The target is a chemotaxis phosphatase CheX-like domain-containing protein from Pirellulaceae, or possibly one domain of it. The binder is a 124-residue nanobody.

Target sequence: MSRPAIEVIDEEFSNAISELFDFYCDSEIQPKIMTRRESAELLHCEADACCTNKEMVTSSIGICGSGLRCSIGLLTHAQTISKLCQGSAQCPTDWAGELANQLAGRFKNRIAAYDVSCQMGLPVSVRGLQLGFTTGCDQQTIQAVRLDFGVVIVLLHVNVDPALSWEHHPDLVSADEGSLHFF

Starting nanobody: QVQLQESGGGLVQAGGSLRLSCAASGRTLSLFTMGWFRQAPGKEREFVAAINWGSGSTYDADSVKGRFAISRDNAKNTVYLQMNSLKPEDTAVYYCAAGVSTLRPGSPERYDYWGQGTQVTVSS

Predicted structure:
């Protein structure tokens, strides 16, 4: 059954976020996947996401192939990513890059069920005191994940032909040895 | 929070024109895709047109292409729907909607804020 690619992307990106945070959060950490409305209100408030004296970290990674070009970005406080990944020995940019890479990999693996072949780039990570996402671009969506110790903001920017359609192939959902490797 | 107020609806003869307005309260409209939807009695809500506020890009349903045009006025925080060459089948309640960073501007479930609606009636 053929579906608009943008519809599949929207659904599977959200699923990848849920899968990722379920993996990183054990029974003691209960992530809340915020709605798009809640995420937008967070950005309008600017209190928790982008305008503090606390150190921020961002990481971005690109995916392209099969008529899909997109970038996945994440933004959070350095302390938040360190607590999420429980890694006091590694710097926040290393953890942010790893998280971005795993999110992209999970997303890529999910769309592989639609016979989509694509390549992931390498994550690019930055630390700073006043970092934020520019929004309002076409084919862009945002989702925040609230944790007990902070918020992680995830942004997806997509460039696909609006007419592009994908067909679900259930046989490709399991171990696909021919797929491009995630992470 | 965003609040939306439609105006400009009314009765018009077939072949005529109307311009709908949607005034938005909110300072950061650049994060929004603004949309117009319509619902005729006994039918499901139908996408009409949308505009990404930040980029200015527009999207039109096939049923209104060439007849309706969506636009914005940054200074007034207002979105317009210019409706030309109106037909009786355009009769509906027209709703303004706003959704943050939506990938699917034609899908009503991607819009988080909705106005109360304005009636448009096109007589034959």

Residues are numbered sequentially along each chain, not by an antibody scheme. The site on the target includes two helical stretches, Ile6 to Asp10 and Arg36 to His44. It also takes in a loop from Thr135 to Asp138, the following strand from Gln139 to Ile142, and the strand residues Leu156 and Val158.

Each step mutates the incumbent, the best design so far, within its binding loops CDR1, CDR2 and CDR3. All structures and outcomes here are computed predictions, plausible but untested by experiment.

## Step 1: Conservative swaps

Can you tell whether S57T, Y59F and R104K damage the interface?

Prediction: Yes, binding likely suffers badly. In the starting binder, Ser57 hydrogen bonds to the target's Asp138, which Tyr59 only grazes. The binder's Arg104 forms salt bridges with the target's Glu7 and Asp10. Lysine keeps the charge but may span two acids less well than arginine's broad tip. The variant has no reliable pose, however, so the cause stays open.

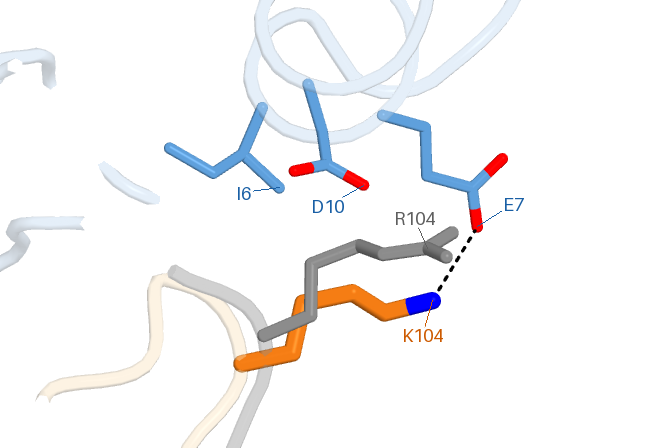
R104K beside the target's Ile6, Glu7 and Asp10, with the old side chain gray, the new one orange and target residues blue. Only one of the repeated predictions is pictured each time, with dashes for its possible hydrogen bonds; the description keeps to bonds found in a majority of the models.

## Step 2: Rings in CDR3

With S101Y, T102H and R104Y, is binding tightened or loosened?

Prediction: Loosened, by the look of it. The binder's Ser101 and Thr102 lie lightly against the target strand at Gln140, where rings may be hard to accommodate. Tyrosine at binder position 104 also cannot form arginine's salt bridges. Both explanations are inferences, since the variant cannot be placed with confidence.

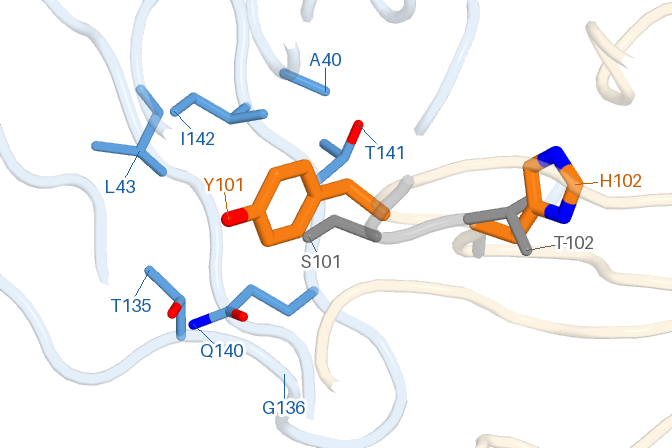
S101Y and T102H, with target residues including Ala40, Gln140, Thr141 and Ile142.

## Step 3: Positions 54, 103 and 113

Do G54S, L103Y and Y113Q weaken binding?

Prediction: Yes, they are expected to weaken it greatly. The binder's Leu103 sits in a pocket lined by the target's Ile6, Asp10, Gln139, Gln140, Thr141 and Val158. The binder's Tyr113 rests on the target's Arg37 and hydrogen bonds to its Glu41, while Gly54 in CDR2 makes little contact. No clear pose emerges, but burying a tyrosine hydroxyl in that partly oily pocket could be costly.

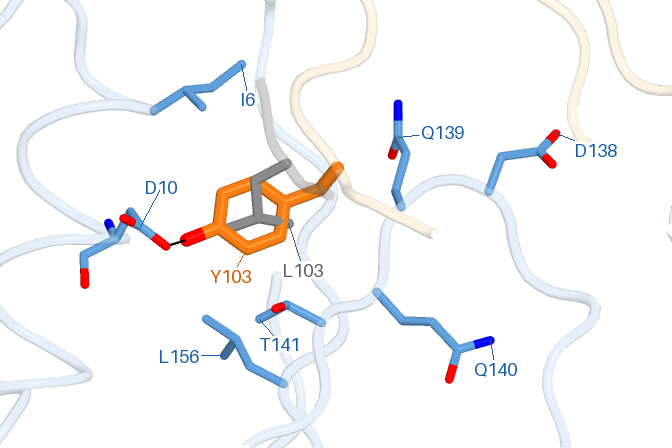
L103Y among target residues including Ile6, Asp10, Gln140 and Leu156.

## Step 4: Positions 103, 104 and 112

Would you say that L103N, R104W and D112G harm the interface?

Prediction: Yes, binding likely suffers severely. Asparagine offers the pocket a polar amide in place of leucine's hydrocarbon, and tryptophan replaces the charge facing the target's Glu7 and Asp10 with a bulky ring. Glycine removes the binder's Asp112 side chain, which lies against the target's Arg37. With no dependable pose, any of these could be responsible.

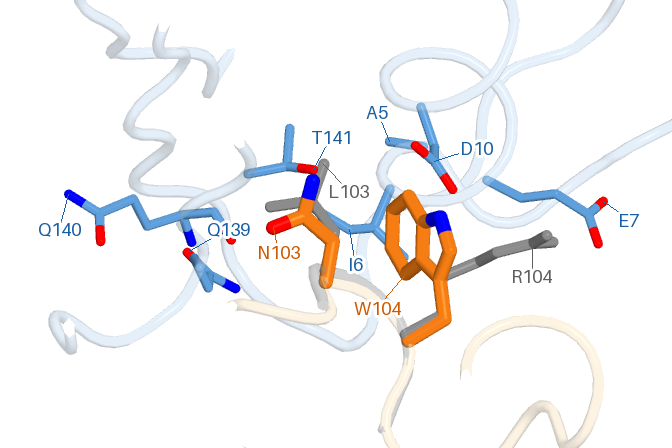
L103N and R104W laid onto the incumbent's pose, near the target's Ile6, Glu7, Asp10 and Gln139 to Thr141.

## Step 5: Smaller side chains in CDR1

With T28G, S30A and F32L, does binding tighten or loosen?

Prediction: It appears to loosen a great deal. The binder's Thr28 leans on the target's His44, and Ser30 brushes the target's Thr135 and Gly136. The binder's Phe32 has no lasting target contact. Such light contacts do not explain so large a loss, and the variant finds no convincing pose.

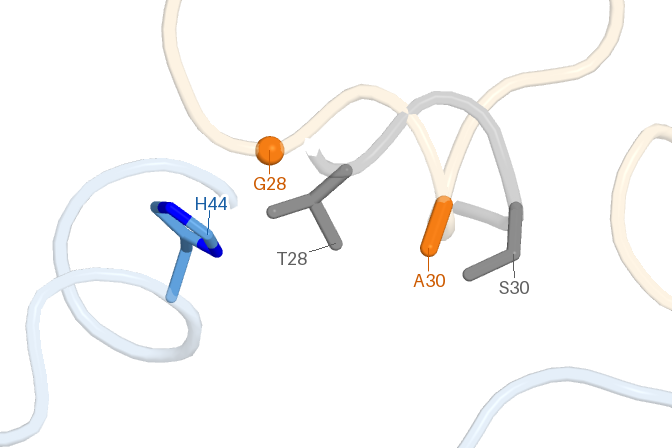
T28G and S30A, shown with the target's His44.

## Step 6: Positions 52, 59 and 113

Do N52D, Y59F and Y113R weaken binding?

Prediction: Yes, modelled binding falls sharply. The binder's Asn52 hydrogen bonds to the target's Asp138 and to the backbone of its Gly136 and Cys137. Aspartate loses the donor group and would face another acid. Likewise, arginine at binder position 113 would approach the target's Arg37. Repulsion is plausible in both places, though there is no trustworthy pose to confirm it.

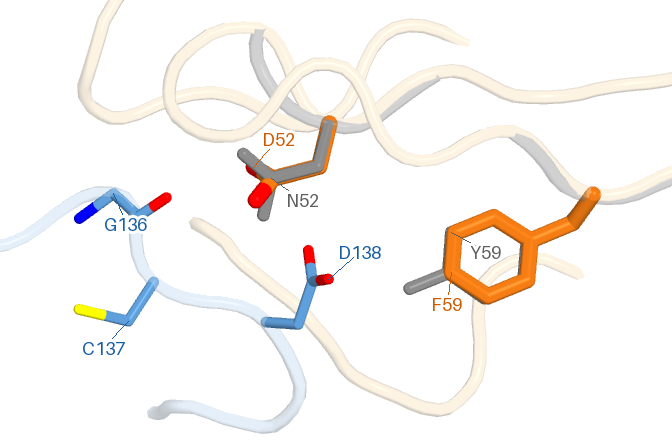
N52D and Y59F laid onto the incumbent's pose, beside the target's Gly136, Cys137 and Asp138.

## Step 7: Two aromatic residues

Can you tell whether L103F and R110Y damage the interface?

Prediction: No, they likely benefit binding. The binder's Phe103 keeps leucine's pocket contacts and also reaches the target's Ile9 and Leu156. The binder's Arg110 pairs with the target's Asp10 but sits near the like charge of its Arg36. Tyrosine instead hydrogen bonds to that aspartate and lies against both residues.

A fuller pocket and less repulsion may each help, apparently outweighing losses such as the salt bridge from the binder's Arg104 to the target's Asp10. Both mutations carry forward into a new incumbent.

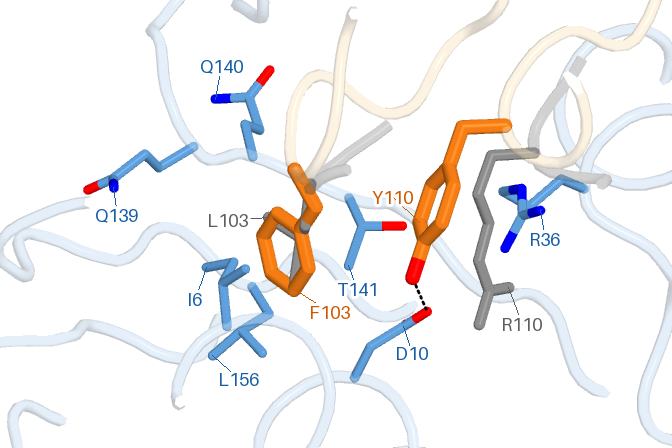
L103F and R110Y, with target residues including Ile6, Asp10, Arg36 and Leu156.

## Step 8: Positions 28, 31 and 112

With T28R, L31V and D112N, is binding tightened or loosened?

Prediction: Much loosened, it seems. In the incumbent, the binder's Asp112 forms a salt bridge with the target's Arg36, which neutral asparagine cannot keep. The binder's Leu31 touches the target's Leu43 and Thr135, and valine may fall short of them. Its Thr28 only skims the target's His44. The variant's pose is uncertain, and the three effects cannot be separated.

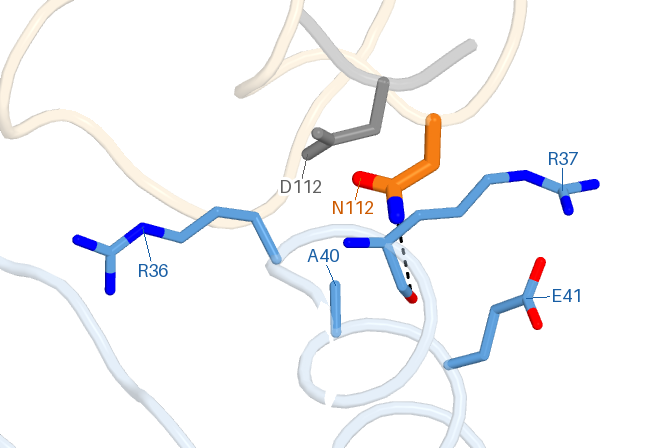
D112N beside the target's Arg36, Arg37, Ala40 and Glu41.

## Step 9: Positions 102, 103 and 110

Do T102A, F103Y and Y110T weaken binding?

Prediction: Yes, probably by a wide margin. The binder's Thr102 now hydrogen bonds to the target backbone at Cys137, Gln139 and Gln140, and alanine has no hydroxyl to contribute. Tyrosine again brings a polar group to the pocket, while threonine at binder position 110 may not reach the target's Asp10. No settled pose shows which matters most.

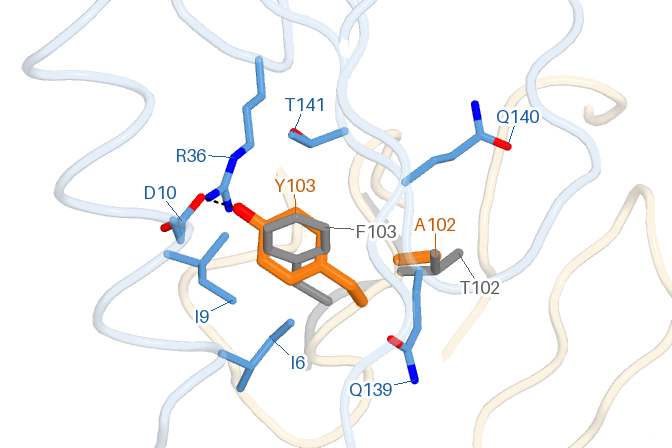
F103Y and T102A, with target residues including Ile6, Ile9, Asp10 and Gln139 to Thr141.

## Step 10: Positions 32, 33 and 103

Would you expect F32Y, T33I and F103M to damage the interface?

Prediction: No, binding likely gains. The binder's Phe32 rests against the target's His44, whereas Tyr32 hydrogen bonds to the target's His44 and Thr135 and lies along its Thr135 and Gly136. Binder position 33 makes no steady contact before or after. The binder's Met103 stays in the pocket but gives up the target's Ile9 and Leu156.

The new hydroxyl is a tempting explanation, although it is not tested alone. All three mutations join the incumbent.

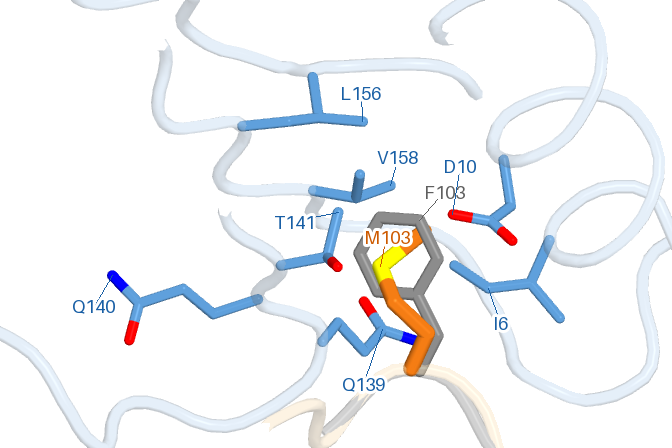
F103M among the target's Ile6, Asp10, Gln139 to Thr141, Leu156 and Val158.

## Step 11: Positions 57, 110 and 113

With S57N, Y110T and Y113F, is binding tightened or loosened?

Prediction: Seemingly neither. The binder's Asn57 preserves serine's hydrogen bond to the target's Asp138. Its Phe113 still touches the target's Arg37 but loses the bond to Glu41, and its Thr110 lets go of the target's Asp10. The binder's Arg104 regains a salt bridge to that aspartate, while its Asp112 loses one to the target's Arg36. These shifts may roughly cancel, and the incumbent stays.

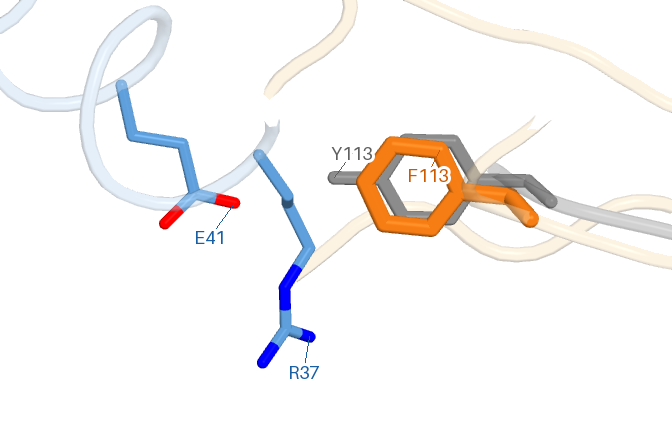
Y113F beside the target's Arg37 and Glu41.

## Step 12: Positions 52 and 112

Do N52Q and D112Y weaken binding?

Prediction: Yes, the computed loss is large. Glutamine keeps the amide of the binder's Asn52, but its extra carbon may misalign the hydrogen bonds to the target's Gly136 and Asp138. Tyrosine removes the binder's negative charge opposite the target's Arg36. Either could explain why no well-defined pose appears.

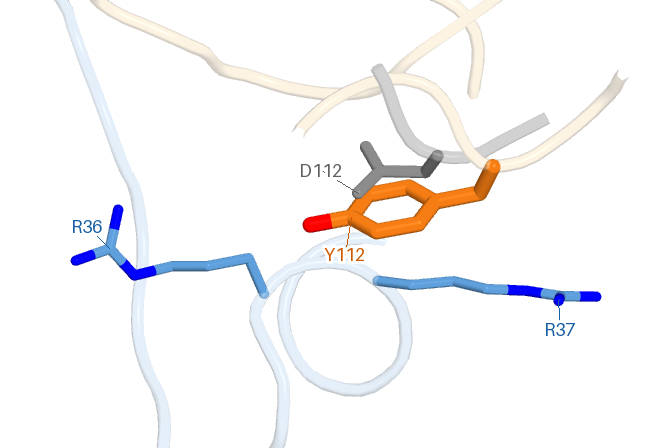
D112Y beside the target's Arg36 and Arg37.

## Step 13: Positions 101, 103 and 104

Can you tell whether S101D, M103L and R104Y harm the interface?

Prediction: Yes, binding likely suffers. The binder's Asp101 gains a salt bridge to the target's Arg36 and a hydrogen bond to its Thr141, but loses serine's bond to the target backbone at Gln140. The binder's Leu103 misses the target's Val158. Its Tyr104 trades the salt bridge with the target's Glu7 for hydrogen bonds to Asp10 and the Ile6 backbone.

New polar contacts need not mean a better design, perhaps because polar groups must shed water to make them.

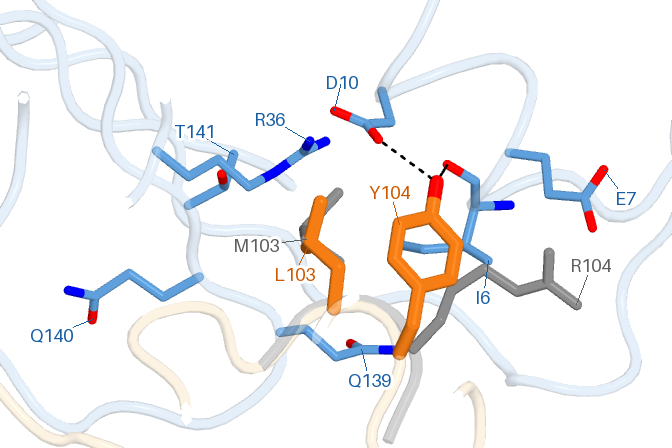
M103L and R104Y, with target residues including Ile6, Glu7, Asp10 and Gln139 to Thr141.

## Step 14: Positions 101, 102 and 113

With S101Y, T102Y and Y113F, does binding tighten or loosen?

Prediction: It loosens greatly, by the look of it. In the incumbent, Ser101 and Thr102 hydrogen bond closely to the target backbone around Gln140. Y113F is tolerated in step 11, albeit with other partners, so suspicion falls on the two tyrosines. They may crowd the target strand, but the variant gives no reliable pose to check.

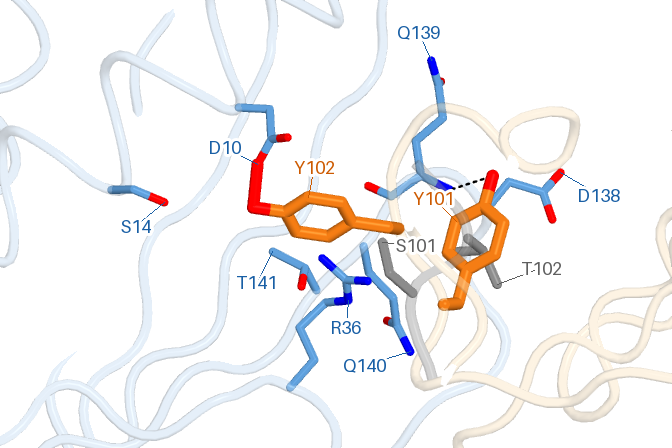
T102Y and S101Y, with target residues including Arg36 and Asp138 to Thr141.

## Step 15: Positions 31, 104 and 110

Do L31I, R104I and Y110Q weaken binding?

Prediction: No, they are expected to strengthen it. The binder's Ile104 keeps arginine's packing against the target's Ile6 and Glu7 without the salt bridge, suggesting that charge is dispensable here. Its Gln110 leaves the target's Asp10 and makes a backbone hydrogen bond to the target's Arg36. Neither residue at binder position 31 holds a steady contact.

Elsewhere, the binder's Met103 reaches the target's Leu156, while its Asp112 and Tyr113 lose contacts with the target's Arg37 and Glu41, respectively. Better seating in the pocket may help, though the contacts only partly explain the gain. All three mutations are kept.

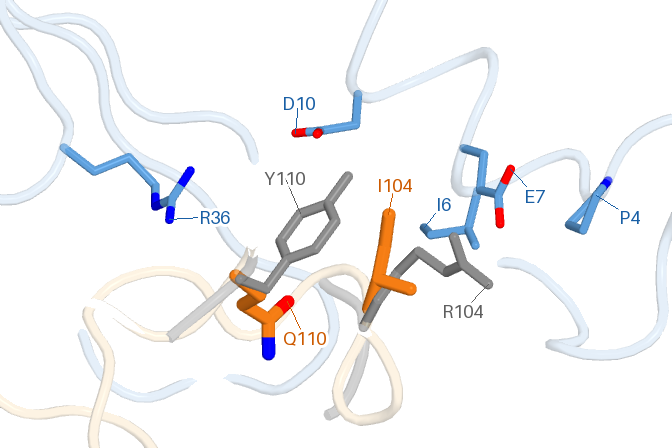
R104I and Y110Q, with the target's Pro4, Ile6, Glu7, Asp10 and Arg36.

## What this target wants

The best design comes from step 15 and differs from the start by L31I, F32Y, T33I, L103M, R104I and R110Q. It is predicted to be far better than the start, with moderate confidence in its interface.

Final nanobody: QVQLQESGGGLVQAGGSLRLSCAASGRTLSIYIMGWFRQAPGKEREFVAAINWGSGSTYDADSVKGRFAISRDNAKNTVYLQMNSLKPEDTAVYYCAAGVSTMIPGSPEQYDYWGQGTQVTVSS

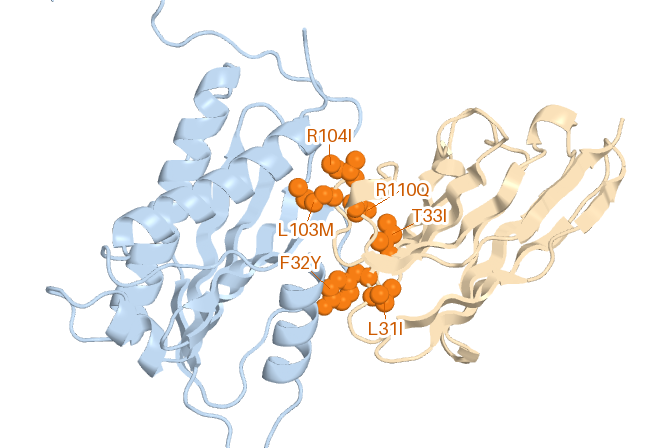
The final complex, with the target pale blue, the binder pale orange and side chains that differ from the start as orange spheres.

Because the mutations come in groups, the preference at each position is an inference. The predictions favor a hydrophobic side chain at binder position 103, such as methionine or phenylalanine, reaching toward the target's Ile9, Leu156 and Val158. Next to it, they favor the binder's small Ser101 and Thr102, bonded to the target strand. Isoleucine suits binder position 104, and neutral glutamine or tyrosine suits position 110, near the target's Arg36.

Around this core, the predictions favor keeping the binder's Asp112 opposite the target's Arg36, and an aromatic ring at binder position 113 against the target's Arg37. The target's loop calls for hydrogen bond partners: the binder's Tyr32 for its Thr135, and the binder's Asn52, Ser55, Ser57 and Tyr59 for its Asp138.

The binder changes to avoid are those that recur only in designs predicted to bind less well: polar groups at 103, rings at 101, 102 or 104, and replacements for Asn52 or Asp112.